# Side-chain swaps in a minibinder against a UspA domain protein

The target was a UspA domain protein from Halobacteria.

Target sequence: MVEYETILIPTDGSHSAERGIEHGLGIARDNEAAVHFVRIIDEARHGTTPALSNYELALEELEAEANSDLRELAERAETHDVDAETYFHRGFPHEEIVEYAESIDADVIVMGKHGSGGSETPHVGSVADRVLRTAECPVFTV

Starting binder sequence: SRRYHMNYRSREEWIEFYKGLLEKLKKVIEELEILIEIAKGIDEEAVKQLEEALEQYKERYEKIERVYEKELNQ

Predicted starting complex, target first:
């Protein structure tokens, strides 16, 4: 019996996220599991500004990048014979990751130890730490 | 599907999204170029800051342009 059927791989395009992608795709291939790549556009990092057009413009650019990056990841999964779904949303990363994991009944979350906003030390970044503390499914940090 | 955060767009909707985004970025670039010309010879620290912003916006424009071109060639 296959142990994993659905693997969630959060990604922010960072070097640390690449490790999560590599390991998650390996697990998916070995288990004939489906992968969900998710990108959360972190609203807290952009906040509200007096110039709403500049704020919305920045978020739209991040959405454009997320769509392009996620499509490349789906293509990469295809080269590994792995079925992939992609998703992005604006929100708080740890909350959205955990909520999405629940919505798809993810068997495991595979993520890098650091996000783009927390690459300072060899320690687990704040998003990964919060996901580890709140997720109801196993979390692999790599 | 019962996804709370649906973000799927059709190919045509993505094309329009990218075009609109490029137009917005180009307008900011043009405004920065005007502001630099006004500030030259008057406030060189302002010119320096505006030139840095201009270069950042040009890089952002080019990034979105590549995404747009990829969508067009699908």
């Amino acid at each position: 019996m296959v142990e994993y059927e659905t693997i969630l791989i959060p990604t922010d395009g960072s070097h640390s996220a690449e490790r999560g992608i590599e390991h998650g795709l390996g697990i998916a291939r070995d288990n004939e599991a489906a992968v969900h790549f998710v990108r959360i556009i972190d609203e807290a990092r952009h906040g509200t500004t007096p110039a709403l057009s500049n704020y919305e413009l920045a978020l739209e650019e991040l959405e454009a990048e997320a769509n392009s990056d996620l499509r490349e990841l789906a293509e990469r999964a295809e080269t590994h014979d792995v079925d992939a779904e992609t998703y992005f949303h604006r929100g708080f990363p740890h909350e959205e990751i955990v909520e999405y994991a629940e919505s798809i009944d993810a068997d495991v979350i595979v993520m890098g130890k650091h996000g783009s906003g927390g690459s300072e030390t060899p320690h687990v970044g704040s998003v990964a730490d919060r996901v580890l503390r709140t997720a109801e499914c196993p979390v692999f940090t790599v | 599907s019962r996804r709370y955060h649906m973000n799927y767009r059709s190919r045509e909707e993505w094309i329009e999204f990218y075009k609109g985004l490029l137009e917005k970025l180009k307008k900011v670039i043009e405004e920065l170029e005007i502001l630099i010309e006004i500030a030259k010879g008057i406030d060189e620290e302002a010119v320096k800051q505006l030139e840095e912003a201009l270069e950042q916006y040009k890089e952002r424009y080019e990034k979105i342009e590549r995404v747009y071109e990829k969508e067009l060639n699908q």

Nothing was measured in the lab: every structure and every effect described here came from a computer prediction.

## The binder's C-terminal end

The mutant Glu30Asp/Glu71Trp/Gln74Arg outperformed the starting binder in silico and became the working design. Binder Glu71, on helix 3, had formed a salt bridge with target Arg71, whereas Trp71 lay against target Ser68 and Arg71 and made a backbone hydrogen bond to the latter. In the binder's tail, Gln74 had only grazed target Arg71. Arg74 added a backbone hydrogen bond to it and salt bridges to target Glu72 and Glu75. Position 30 stayed clear of the target. Placing a positive charge beside those glutamates probably helped, although no swap was tested alone.

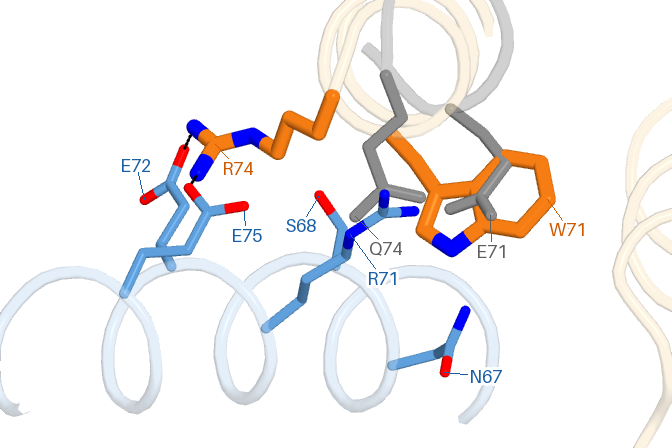
Gln74Arg and Glu71Trp near target Ser68, Arg71, Glu72 and Glu75, with the old binder laid onto the new pose (old side chains gray, new ones orange, target residues blue). Here and below, any dashes link polar atoms that lie close in one sampled model; the text goes by what most predictions agree on, which may be fewer bonds.

## The target's strand and the helix beside it

Tyr4Ile/Asn7Trp/Ile64Lys ranked far lower than the working design. The mutant could not be placed reliably, so only the old contacts offered clues. Binder Tyr4 had rested on target Tyr87, Tyr100 and Ser103, and binder Ile64 on target Glu61. Binder Asn7, on helix 1, had sat against target Tyr87 and Phe88 and hydrogen-bonded to the Phe88 backbone. Asparagine's small amide suits the exposed backbone of a strand, and a bulky tryptophan would struggle to reproduce that geometry.

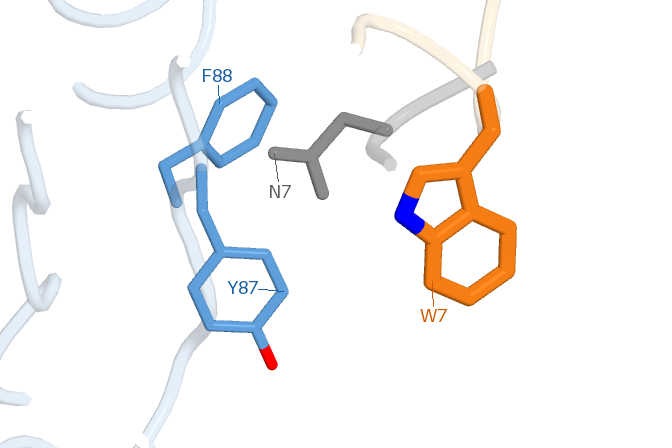
Asn7Trp beside target Tyr87 and Phe88, with the mutant laid onto the earlier design's pose.

Arg3Tyr/Phe17Leu/Val28Gln also underperformed by a wide margin, again without a dependable binding pose. Binder Phe17, on helix 2, had covered target Glu60 and Ala64. Binder Arg3 had merely brushed target Tyr87, as binder Val28 had target Asn54 and Leu57. Such modest contacts did not reveal which swap was responsible.

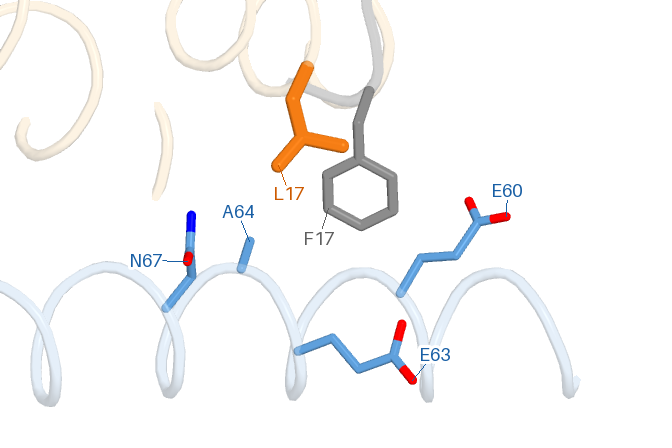
Phe17Leu near target Glu60, Glu63, Ala64 and Asn67.

With Asn7Lys/Ile64Thr/Arg74Lys, the design ranked much lower. Binder Lys7 still touched target Tyr87 but lost the hydrogen bond to the Phe88 backbone. The shorter Thr64 no longer reached target Glu61. Binder Lys74 kept arginine's charge but neither of its salt bridges, and sat near the similarly charged target Arg71. Even a conservative swap can change partners, though any of these losses could have mattered.

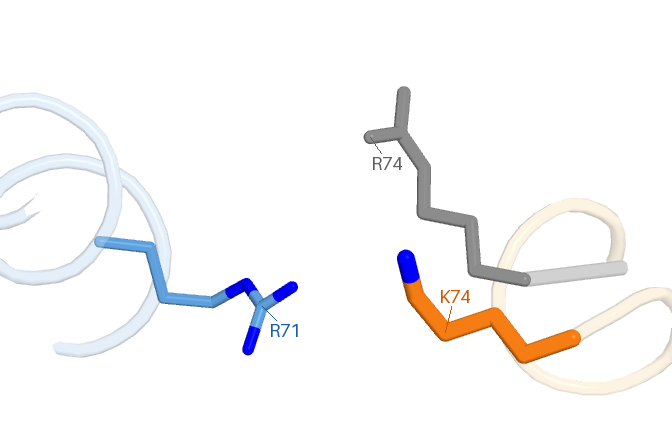
Arg74Lys beside target Arg71, with the old binder laid onto the new pose.

Leu21Tyr/Leu25Gln/Lys70Ala fell far down the ranking, and its position on the target was uncertain. Both leucines, on binder helix 2, had pressed against target Leu57 and Glu61, with Leu21 also reaching Glu60. Glutamate has a nonpolar stem that leucine can cover, so a larger tyrosine and a polar glutamine may have fitted this patch poorly. Binder Ala70 also removed the charge that had paired with target Glu72.

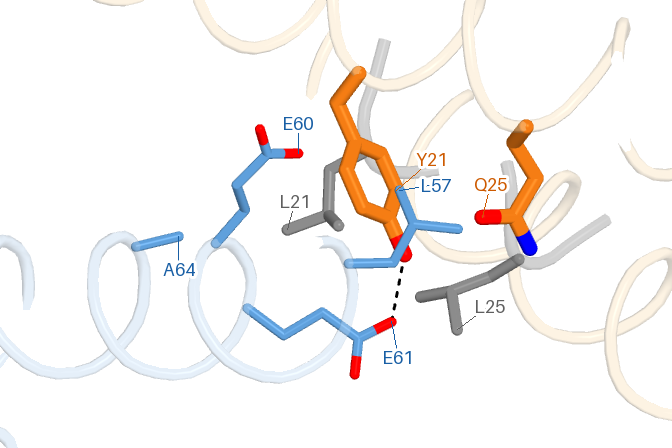
Leu21Tyr and Leu25Gln near target Leu57, Glu60, Glu61 and Ala64.

Tyr4Glu/His5Asn/Trp71Glu ranked about level with the working design, which was kept. Binder positions 4 and 5 left the area around target Tyr87 and Tyr100: Glu4 just touched target His89, and Asn5 settled against it. Binder Glu71 traded tryptophan's packing for the original salt bridge with target Arg71. Neither Tyr4 nor Trp71 therefore seemed essential.

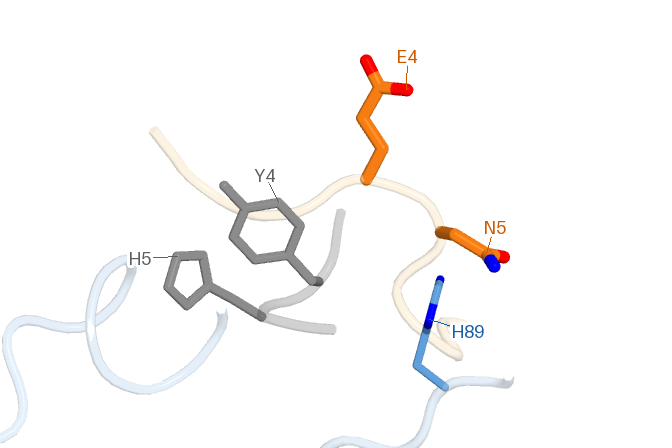
Tyr4Glu and His5Asn near target His89, with the old binder laid onto the new pose.

## Binder helices 2 and 3 along the target's acidic helix

The mutant Lys24Val/Tyr57Phe/Ile64Leu underperformed heavily in silico. Binder Val24 still met target Leu57 but could not make lysine's salt bridge to Glu60. Phe57 lacked the hydroxyl through which binder Tyr57 had bonded to target Asn54. Binder Leu64 left target Glu61 and only skimmed Ala64. The whole binder shifted, perhaps because polar anchors and packing were lost together.

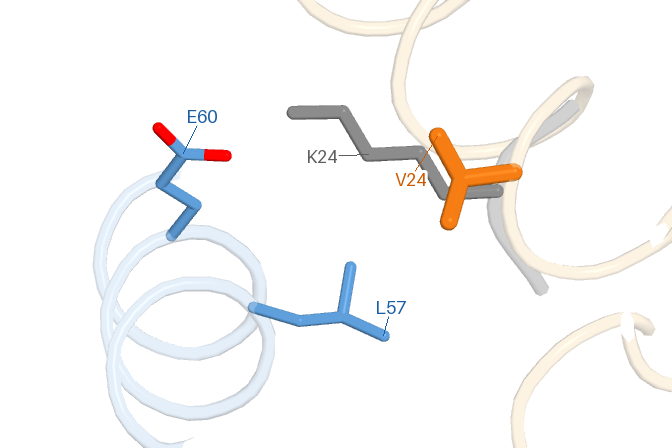
Lys24Val beside target Leu57 and Glu60.

A much lower rank followed Arg9Leu/Phe17Lys/Lys70Arg. Binder Arg70 preserved the salt bridge to target Glu72 and added a hydrogen bond to Ser68. However, binder Leu9 lost a faint contact with target Glu63, and Lys17 neither replaced phenylalanine's packing nor paired with target Glu60. The unchanged binder Asn7 also lost its bond to the target Phe88 backbone, a possible indirect cause of the drop.

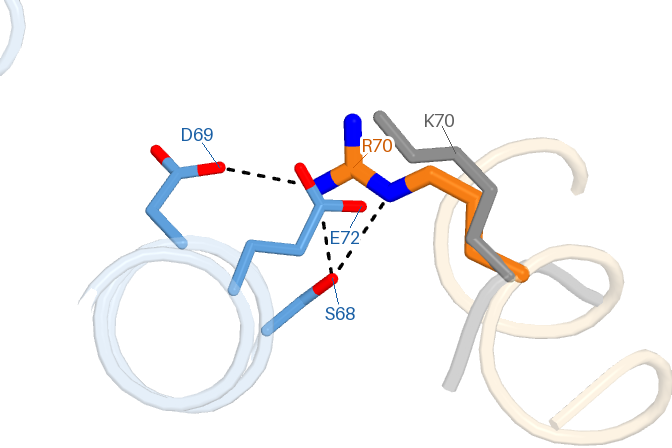
Lys70Arg near target Ser68, Asp69 and Glu72.

Asn7Ile/Arg9His/Phe17His ranked far below the working design. Binder Ile7 nestled among target Asn67, Leu70, Arg71, Thr86 and Phe88, but its hydrocarbon side chain could not hydrogen-bond to the strand. Binder His9 lightly touched target Arg71, His17 made no lasting contact, and binder Trp14 came off target Phe88. Broader packing at position 7 apparently could not make up for what was lost.

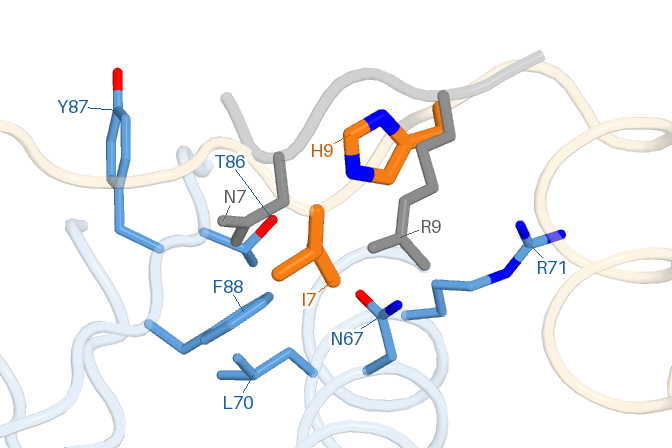
Asn7Ile and Arg9His near target Asn67, Leu70, Arg71, Thr86, Tyr87 and Phe88, with the old binder laid onto the new pose.

His5Met/Arg11Asp/Phe17His left the ranking essentially unchanged and was not adopted. Binder Met5 gave up histidine's glancing contacts, and His17 again failed to engage target Glu60 and Ala64. Binder Arg11 had sat near target Arg71, where like charges would repel, and Asp11 made a salt bridge there instead. That gain may have offset a loss. Still, His17 was tolerated here, which pointed toward Asn7Ile or Arg9His as the trouble in the previous mutant.

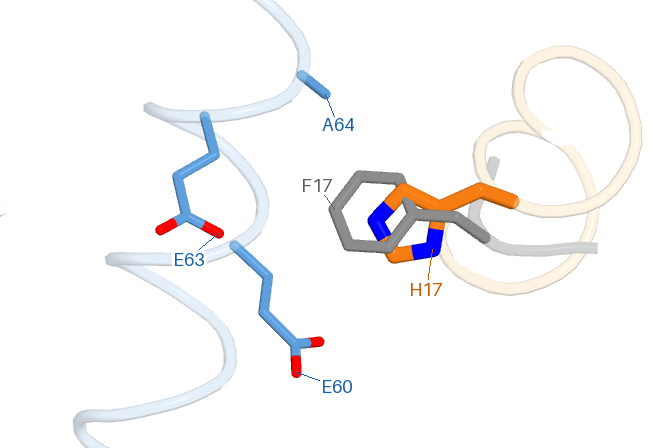
Phe17His near target Glu60, Glu63 and Ala64.

Gly20Tyr/Val67Ile/Trp71Glu ranked higher and took over as the working design. Glycine had offered the target nothing, whereas binder Tyr20 reached from helix 2 to lie on target Glu60 and hydrogen-bond to it. On helix 3, the slightly larger Ile67 kept valine's contact with target Glu65 and extended to Ser68. Binder Glu71 restored the salt bridge to target Arg71. Since that reversion had appeared earlier in a neutral mutant, the added reach at positions 20 and 67 was the likelier source of the gain.

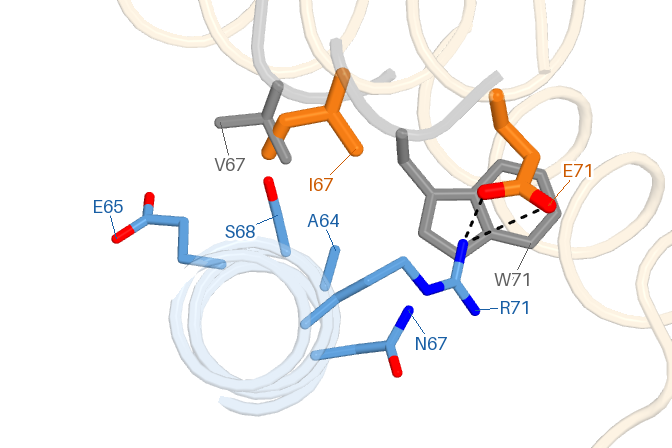
Val67Ile and Trp71Glu near target Ala64, Glu65, Asn67, Ser68 and Arg71.

## The binder's N-terminal end and the helical face

Arg2His/His5Tyr/Lys24Gly greatly underperformed the new working design in silico. Binder His2 gained packing and a hydrogen bond with target Glu85, while position 5 had no stable contact before or after. Binder Lys24 had leaned on target Leu57, which Gly24 scarcely touched. Glycine also tends to destabilize helices, making it a plausible culprit. Lys24 had no salt bridge to target Glu60 in this working design, so losing that pair could not explain the drop.

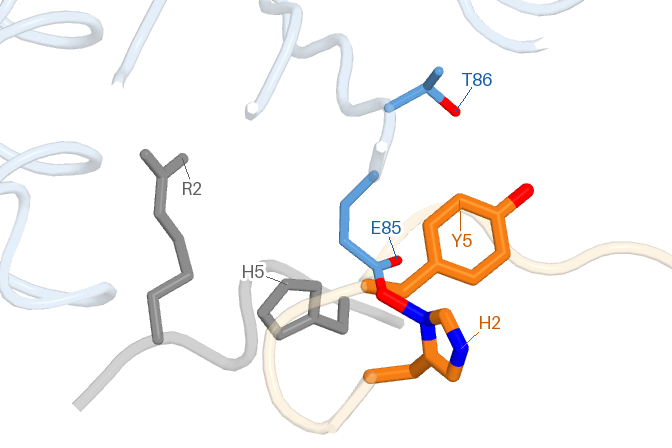
Arg2His and His5Tyr near target Glu85 and Thr86, with the old binder laid onto the new pose.

Tyr4Glu/Met6Leu/Tyr61Lys made no real difference to the rank, and the working design stood. Binder Glu4 gave up tyrosine's contacts with target Tyr87, Tyr100 and Ser103, while binder positions 6 and 61 remained out of contact. Elsewhere, binder Arg74 regained a salt bridge with target Glu75.

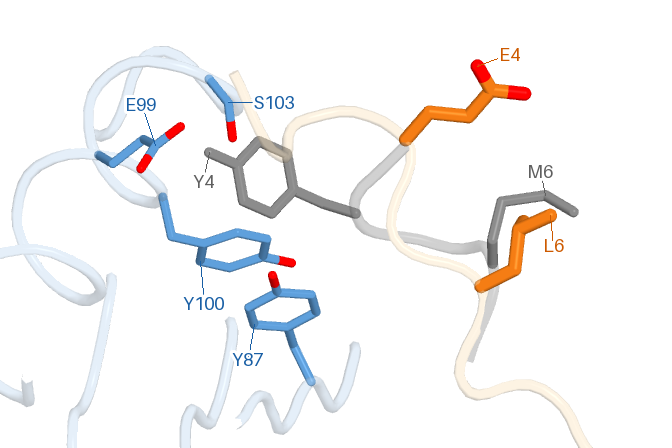
Tyr4Glu and Met6Leu near target Tyr87, Glu99, Tyr100 and Ser103.

Arg2Tyr/Tyr4Glu/Arg9Lys likewise ranked on a par with the working design and was set aside. None of the new binder side chains held onto the target, so the Tyr4 packing and the light touch of Arg9 on target Glu63 both disappeared. These peripheral contacts seemed to contribute little.

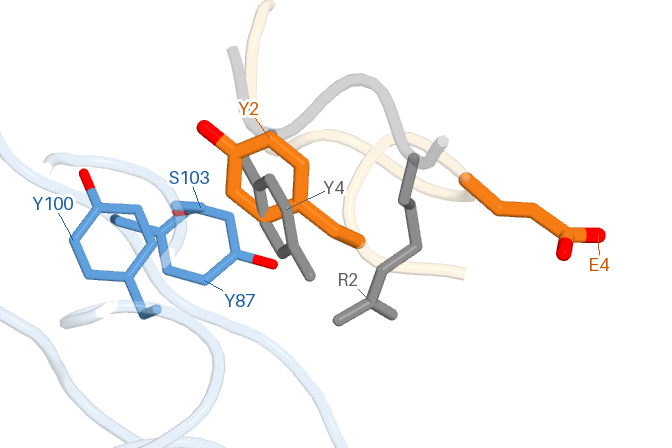
Tyr4Glu and Arg2Tyr near target Tyr87, Tyr100 and Ser103, with the old binder laid onto the new pose.

Arg9Ala/Glu62Ala/Ile64Met outperformed the working design in silico and replaced it. Neither new alanine touched the target. On binder helix 3, Met64 kept isoleucine's contact with target Glu61 and also covered Ala64. Its flexible, unbranched, nonpolar chain may have fitted better than the lysine, threonine and leucine tried there, though the alanines could also have contributed. Elsewhere, binder Trp14 gained contact with target Ala64 as Phe17 lost it, and binder Tyr20 lost its hydrogen bond to target Glu60.

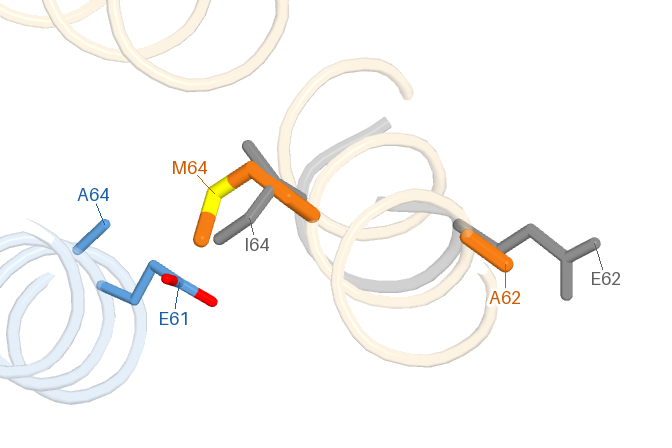
Ile64Met and Glu62Ala near target Glu61 and Ala64.

For Met6Leu/Arg11Lys/Glu59His, the rank held steady, and the swaps were not carried forward. Binder Leu6 sat more fully against target Phe88 than methionine had, while binder positions 11 and 59 stayed off the target. The extra hydrophobic contact brought no evident benefit.

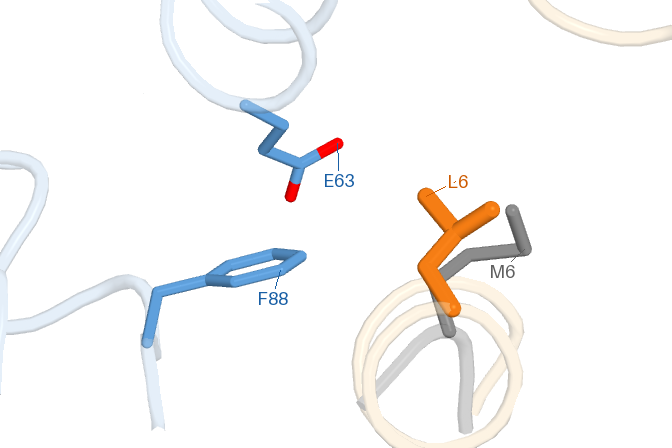
Met6Leu near target Glu63 and Phe88.

## The whole interface

The best design was the one produced by Arg9Ala/Glu62Ala/Ile64Met. It ranked far higher than the starting binder, and its interface was predicted with confidence. In all, it carried Arg9Ala/Gly20Tyr/Glu30Asp/Glu62Ala/Ile64Met/Val67Ile/Gln74Arg, with position 71 back at glutamate.

Final binder sequence: SRRYHMNYASREEWIEFYKYLLEKLKKVIDELEILIEIAKGIDEEAVKQLEEALEQYKERYAKMERIYEKELNR

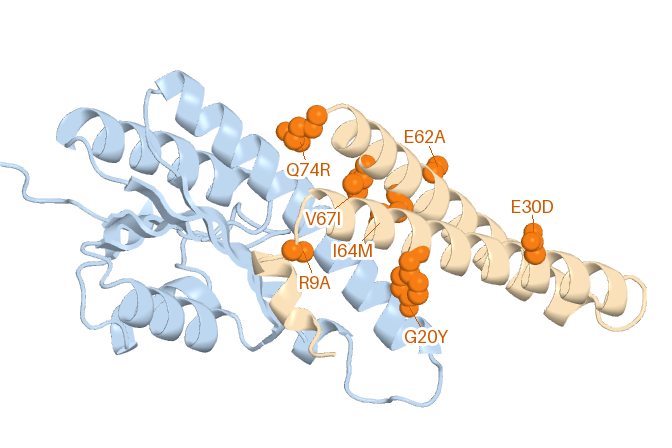
The whole final complex, with the target pale blue, the binder pale orange and side chains that differ from the start as orange spheres.

The predictions favored a binder that covered the target's acidic helix and held onto the neighboring strand. At the strand, they favored the small amide of binder Asn7 bonded to the target Phe88 backbone, with binder Trp14 against target Phe88, Asn67 and Ala64. Along the helix, they favored nonpolar side chains: binder Leu21, Leu25, Met64 and Ile67 over the stretch from target Leu57 to Glu65, plus the long stem of binder Lys24 on Leu57. Binder Tyr18 and Tyr57 supplied hydroxyls for target Asn67 and Asn54. Tyr20 arrived with an improvement, although its contact did not persist.

Around that core, the favored design matched charges. Binder Arg60, Lys63, Lys70 and Arg74 paired with target Glu61, Glu65, Glu72 and Glu75, respectively, and binder Glu71 with target Arg71. Binder positions 4 and 6 appeared permissive.

The predictions argued against replacing binder Asn7, shortening Lys24, putting polar residues or leucine at position 64, or disturbing Leu21 and Leu25. Because swaps always came in groups, these preferences remained inferences, best supported where different replacements at one position fared alike.